Q: How does a binder cover greasy side chains while also satisfying the hydrogen-bonding groups along the edge of a strand?

A: That is the problem at this site on a short-chain dehydrogenase from a Nitrososphaerota archaeon, faced here by an 89-residue minibinder. All structures and binding effects are computed predictions, not experimental measurements.

Q: The target sequence is: MIKDPLSLFDIKNKTIILTGASGFLGTEYSHALSKLDANLILVDYQNKKNKKLEIDLKKLYGTKPMSFDIDISNPDSVRELTSAVIKKYKKIDILINNATTNPKNHPKYTAKFECYPLDLWQQYIDVNLTGLFLCTQEIGKIMSKQKNGVIVNVS

The starting binder is: DDDDKKKFKFEFDFEFEDDDGKKKKLEFEIEVIIFSDEDDDEFQAAAIAAILIIILQSLARVFGKSNSEEAKELASSLFSQLAALLRNR

The predicted pose of the binder on its target:
């Protein structure tokens, strides 16, 4: 008898790259993915929270996620990311592109963000949109060569 | 280009009340791109279903405080649709 419906969906030991990992939604996804024993790669942009998330997930679930604090709008950084992941796990099974208009999708976007600096907002949006394209392109090339993989784009 | 991948798009809306009691609407699109040379159907179906459930439950938790039952029903409906799509390939 099956006690947990999610146990029917075997992603254990699948190599999963999650962008925007330390954001509100990314944090939720990373906990759920760690509970399912995925080989989780946490990607975010120069974010102190990303390394803390890695440590917290290890403590809570006994897993060994990898964190990368990189600028995914930089093609060289994306290639370094994919090279490191392939070197360790030999494949990339799933890419979750969580780089969206995160402040607009955040419950606090309206009044609570009125003091948000415009240049910080623009940097965040540009990095995530360009990063979505570059990650999809580079990892899609890898998955095409693997003849196996899934990309999930949240927008 | 088209021979080795398939694309699926799912659109949905969440309505919620902000801290001021004002109704807000968030629109989301989830695009799934599947790379497969042969029918690796069991893994692809299972992985996609798990990811969609996780995304939808997370969205309900973050954005649907007063609408969590509505979000659960939406997630269940999308899961059923996904399961049907994957069986009928």

How do they meet?

A: The binder's second strand pairs with the target's backbone at Gly149, Ile151, Asn153 and Ser155. Its first helix lies across target side chains including Phe9, Leu25, Tyr29 and Ile96. Each variant is made from, and compared with, the best design so far, called the incumbent.

Q: Does the D18F+I51E variant retain less affinity than the starting design?

A: Yes, it is predicted to retain less. The binder's helix residue Ile51 rests against target Ile94, Ile96 and Val152, whereas glutamate keeps only Ile94. A charge in this greasy patch is probably costly. Binder position 18 makes no steady contact either way.

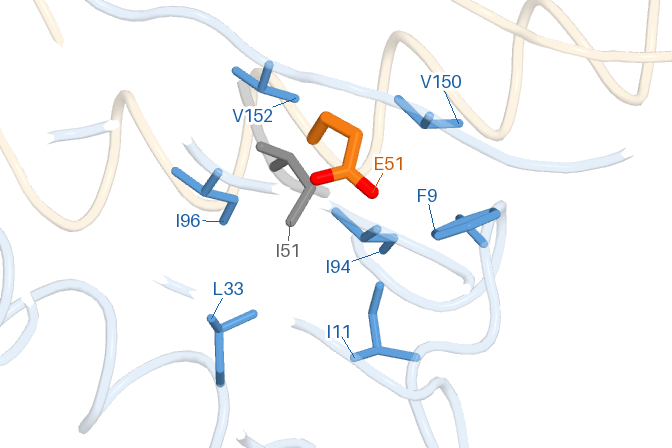
I51E near target Ile94, Ile96 and Val152, with the old side chain gray, the new one orange and target residues blue. In every panel, a dashed line is a polar contact in that particular model; the text follows the consensus of the predictions, so the two can differ.

Q: Would you expect I48M+I54A+L59F to destabilise the complex?

A: Yes, the modelled complex is likely destabilised. In the binder's helix, Met48 loses target Val150, while Phe59 keeps target Leu25. Binder Ile54 covers target Tyr29, Ala32 and Leu33, but alanine only grazes Ala32. Reduced hydrophobic packing is a plausible cause.

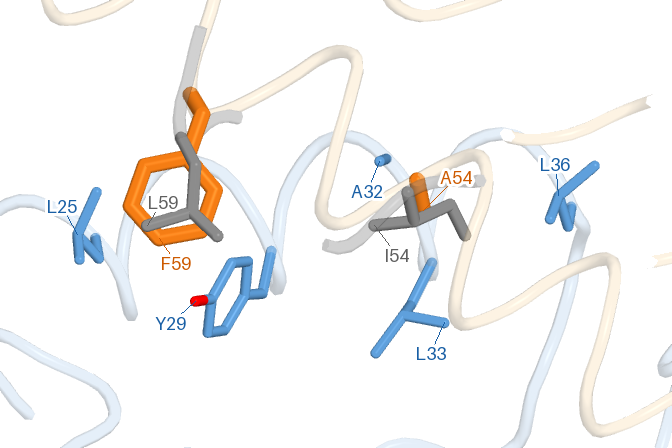
I54A and L59F with target Leu25, Tyr29, Ala32 and Leu33.

Q: Does E31S+V62L raise, lower or preserve binding?

A: It lowers predicted binding. Binder Ser31 keeps the strand's hydrogen bonds to target Asn153. On the helix, the longer Leu62 keeps target Leu25 but trades Glu28 and Pro107 for Phe24, perhaps a poorer fit.

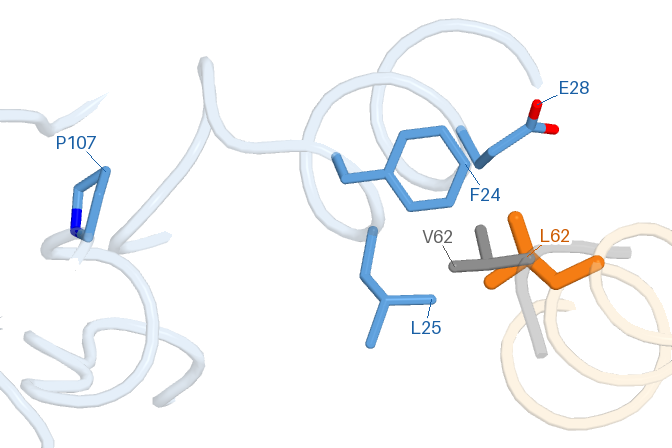
V62L with target Phe24, Leu25, Glu28 and Pro107.

Q: Does I33T+D37E retain less affinity than the incumbent?

A: Yes, its computed affinity is lower. Binder Thr33 still pairs with target Ile151, and loop residue Glu37 gains a backbone hydrogen bond to target Lys147. However, binder Glu31 loses a hydrogen bond to target Asn153, and binder Ile53 leaves target Phe9, which may outweigh the gains.

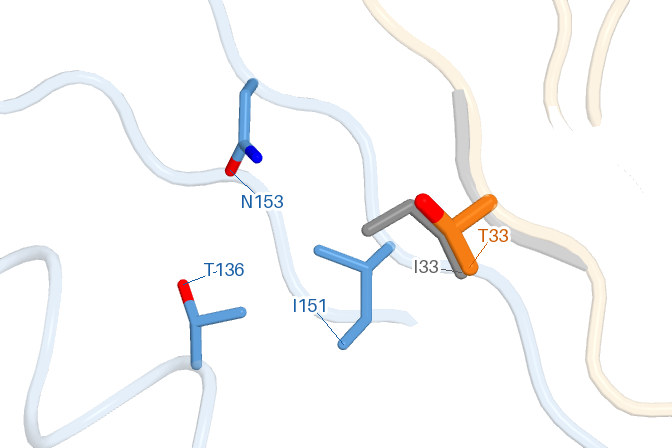
I33T with target Thr136, Ile151 and Asn153.

Q: Would I30Q+F35Y be expected to destabilise the complex?

A: Yes, that is the prediction. Binder position 30 stays marginal to the interface, and Tyr35 keeps phenylalanine's packing around target Gly140, Met143 and Ile151, adding a backbone bond to Asn148. The contacts of these strand residues do not explain the decline.

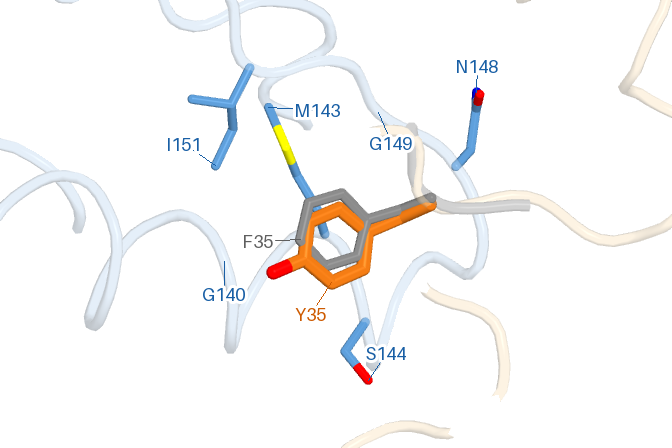
F35Y with target Gly140, Met143, Asn148 and Ile151.

Q: Is binding raised, lowered or preserved by E31D+D37E+A46L?

A: Lowered, in the prediction. The shorter Asp31 keeps only backbone pairing with target Asn153. Glu37 forms a salt bridge with target Lys147, and helix residue Leu46 reaches target Phe9. Meanwhile binder Ile53 and Ile54 lose target Phe9 and Leu33 respectively, so the new contacts may come at the expense of old ones.

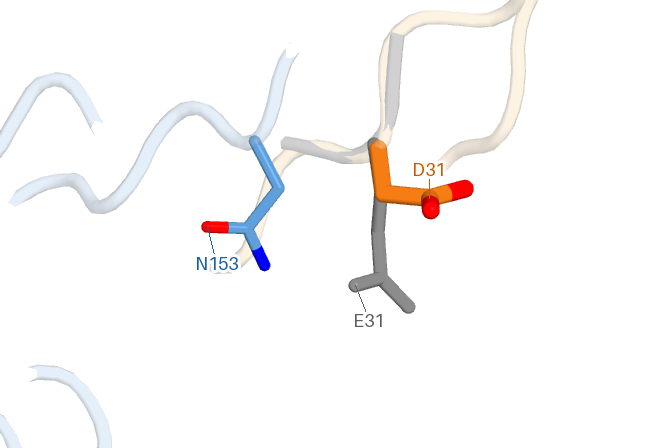
E31D beside target Asn153.

Q: Does D40Q+V62R hold less affinity than the incumbent?

A: Yes, it is modelled to hold less. Binder loop position 40 loses a faint contact with target Asn148. Arg62 exchanges valine's packing for a salt bridge to target Glu28, while binder Arg61 loses its own and the pose shifts. The neighbouring arginines may compete for one partner.

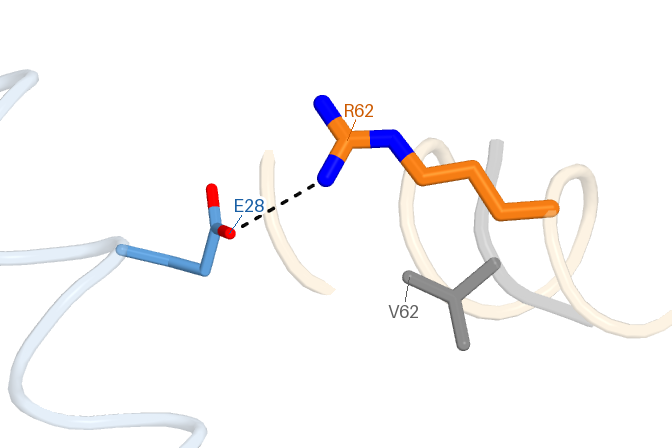
V62R beside target Glu28, with the old binder laid onto the new pose.

Q: Would you expect E27I+D37I+Q44E to destabilise the complex?

A: Yes, lower stability is expected. The binder's helix residue Gln44 hydrogen-bonds to target Asn148, and glutamate loses that bond, possibly because it lacks the amide donor. Ile37 loses a light touch on target Lys147, and strand position 27 still only brushes target Ser155.

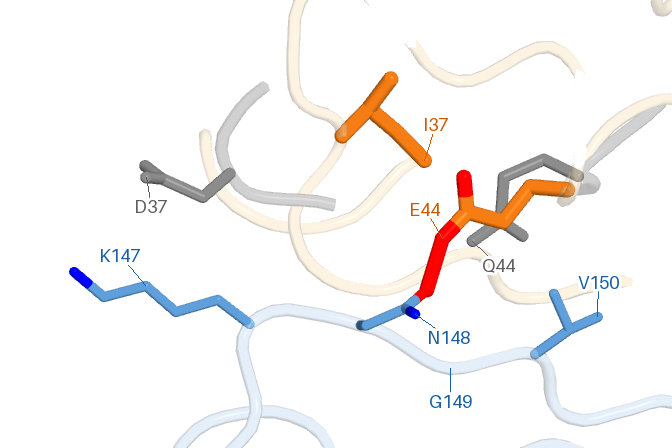
Q44E and D37I with target Lys147, Asn148 and Val150.

Q: Does E27D+I33R+F63M raise, lower or preserve binding?

A: It lowers computed binding. The binder's Asp27 remains peripheral, and Arg33 keeps its backbone pairing. The clearest loss is on the helix, where Phe63 sits against target Leu25 and Pro107. Flexible methionine holds neither, suggesting that the ring fits better.

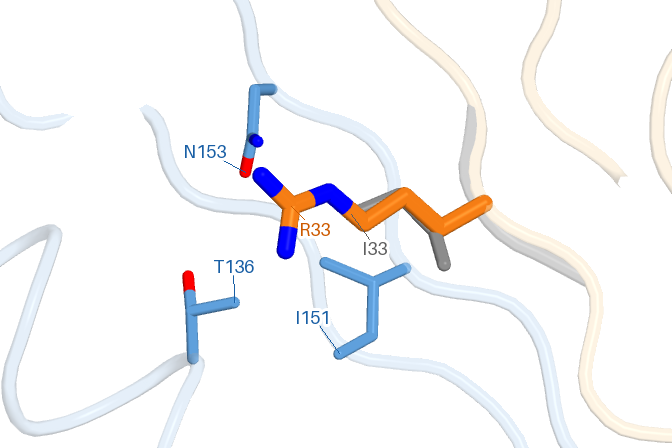
I33R with target Thr136, Ile151 and Asn153.

Q: Does E31D+F43L+Q57A retain less affinity than the incumbent, still the starting design?

A: No, it is predicted to hold more, and it becomes the incumbent. Binder helix position 43 moves from target Lys14 to Asn148, Gly149 and Val150. Ala57 settles against target Glu28 and Tyr29, where glutamine has no steady contact, and Asp31 keeps only its backbone pairing.

The pose shifts, with binder Ala47 replacing Ile48 against target Val150, and binder Gln44 losing its hydrogen bond. Smaller side chains may let the helix seat better, though no single substitution can take the credit.

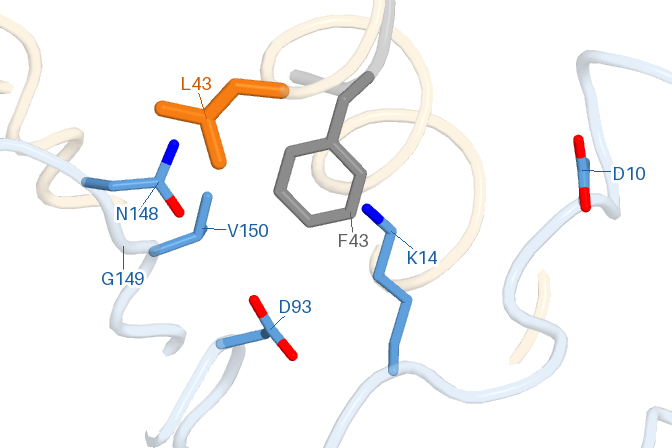
F43L with target Lys14, Asn148, Gly149 and Val150.

Q: Would adding L52R+I54L destabilise the complex?

A: No, the modelled complex is likely stabilised, and both substitutions carry forward. Unlike leucine, binder Arg52 reaches target Phe9, perhaps by laying its long side chain against the ring. Leu54 keeps target Tyr29 and Ile96 but gives up Val152 and Val154. Binder Phe28 and Ile53 gain target Leu25 and Ile11 respectively, so the benefit may be spread across the interface.

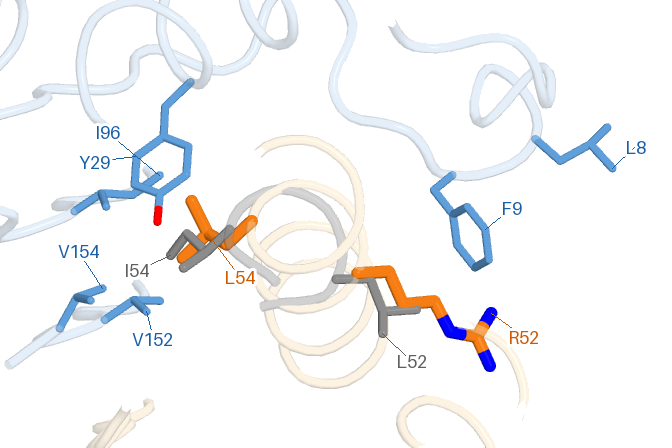
I54L and L52R with target Phe9, Tyr29 and Ile96.

Q: Is binding raised, lowered or preserved by F28W+D37Q+R52M?

A: Predicted binding falls sharply. The binder's strand residue Phe28 leans on target Leu25, whereas tryptophan merely skims Ser155. Gln37 and Met52 keep their positions' contacts with target Lys147 and Phe9, making the bulkier ring the main suspect.

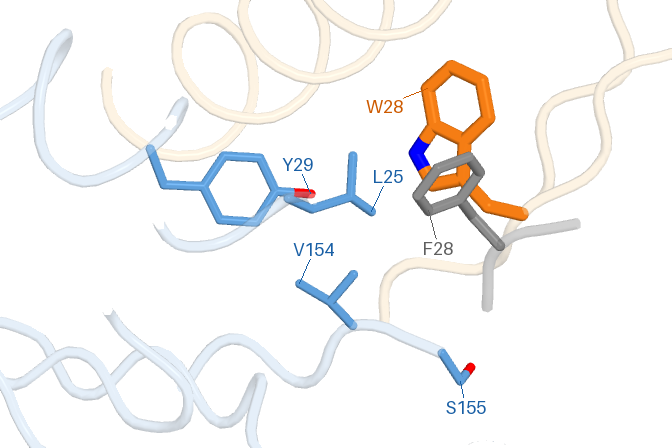
F28W with target Leu25, Tyr29, Val154 and Ser155.

Q: Does I33T+A49S+N67D retain less affinity than the incumbent?

A: Yes, less is predicted. Binder Thr33 preserves the strand pairing, and loop position 67 has no steady contact either way. Helix residue Ala49 sits against target Phe9, which serine scarcely reaches. A hydroxyl may suit that nonpolar surface poorly.

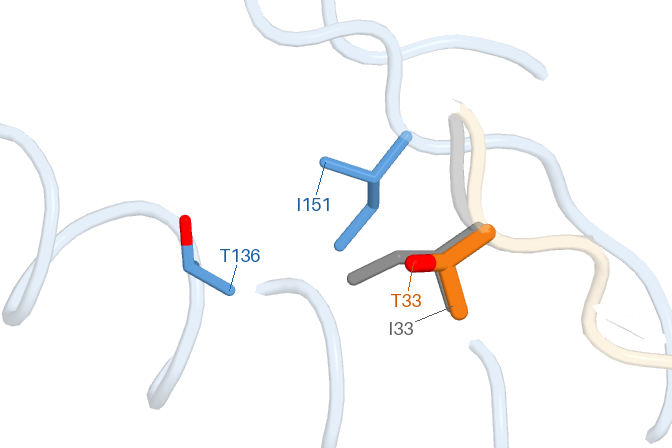
I33T with target Thr136 and Ile151.

Q: Would you expect A45V+R61K to destabilise the complex?

A: Yes, it is likely destabilised in the model. Binder Lys61 keeps arginine's packing on target Phe24, Leu25 and Glu28 but loses the hydrogen bond to the Phe24 backbone. Val45, on the same helix, only grazes target Ser7 and probably offers little in return.

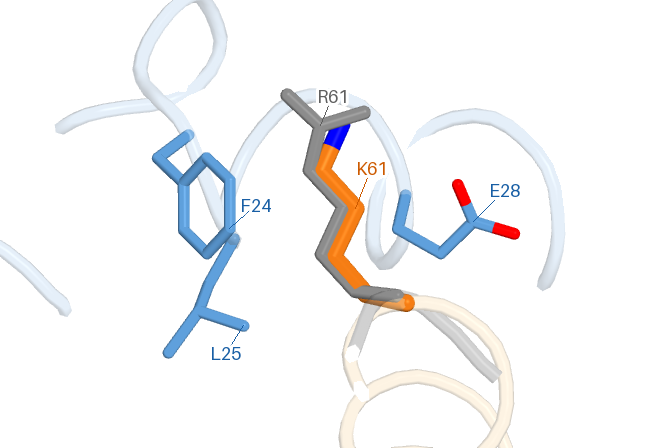
R61K with target Phe24, Leu25 and Glu28.

Q: Does E42L+K65R raise, lower or preserve binding?

A: It greatly lowers predicted binding. Binder helix position 42 goes from brushing target Lys14 to brushing Ile2 and Leu8, and loop position 65 makes no steady contact. The pose shifts, however: binder Phe28 and Arg52 lose their packing, and Arg61 its hydrogen bond. Glutamate near the target's lysine may help orient the helix, though such faint contacts hardly explain so large a drop.

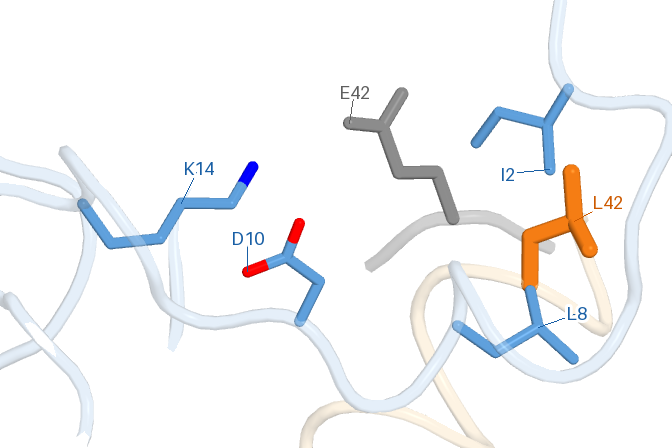
E42L with target Ile2, Leu8 and Lys14.

Q: Does E29T+A46L+R61K retain less affinity than the incumbent?

A: No, it is computed to hold more, and it takes over. Binder Ala46 hardly reaches target Ile94, while leucine packs against both Ile94 and Lys14, though binder Leu43 loses target Val150. Thr29, a good strand former, keeps the hydrogen bonds to target Ser155. Lys61 again keeps its packing without the hydrogen bond.

A46L and R61K each also appear in a losing variant, so context seems to matter. In its earlier setting, Leu46 meets target Phe9 instead.

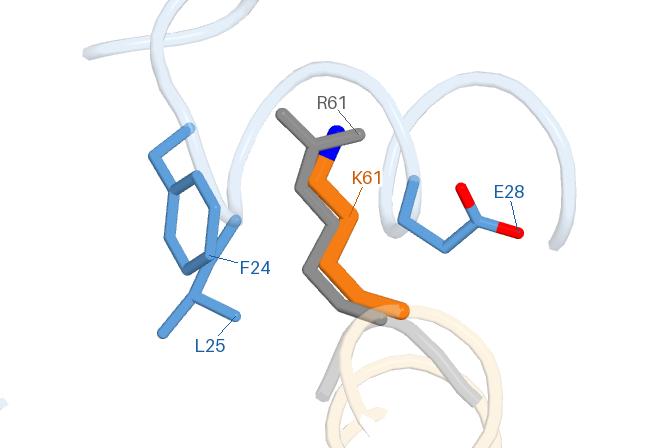
R61K beside target Phe24, Leu25 and Glu28.

Q: Which design is best overall?

A: The one carrying E29T+E31D+F43L+A46L+L52R+I54L+Q57A+R61K. It is predicted to bind far better than the start, with a confidently modelled interface.

Its sequence is: DDDDKKKFKFEFDFEFEDDDGKKKKLEFTIDVIIFSDEDDDELQALAIAAIRILILASLAKVFGKSNSEEAKELASSLFSQLAALLRNR

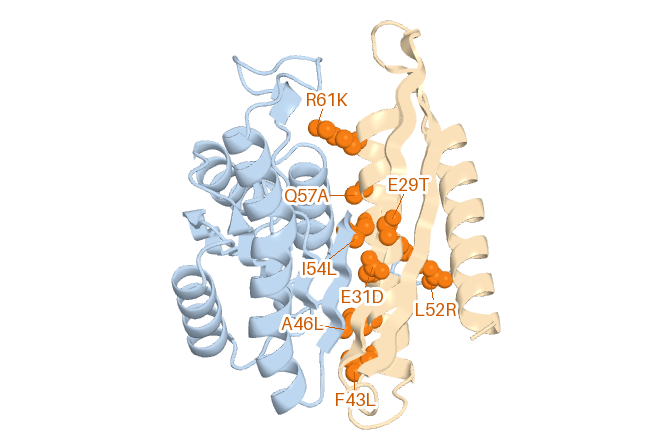
The whole final complex, with the target pale blue, the binder pale orange and side chains that differ from the start as orange spheres.

Q: What does this target want from a binder?

A: The predictions favor a paired strand beside a closely fitted, largely nonpolar helix. Because the substitutions come in groups, preferences at single positions are inferences.

On the binder's strand, positions 29, 31, 33 and 35 supply backbone hydrogen bonds. Phenylalanine suits position 28, against target Leu25, and position 35, against target Met143 and Ile151. In the following loop, Asp37 complements target Lys147.

On the binder's helix, the favored pattern is alanine at 47, 49 and 57, with larger aliphatic side chains at 43, 46, 53 and 54. Together they cover target Phe9, Tyr29, Ile94, Ile96 and Val150. Long, basic side chains at binder positions 52 and 61 lie against target Phe9 and Phe24, and valine suits binder position 62.

The predictions disfavor variants that put charge at binder position 51 or 62, shrink 54 to alanine, make 49 polar or replace Ile33. The steepest predicted losses come with variants that include tryptophan at 28 or leucine in place of Glu42.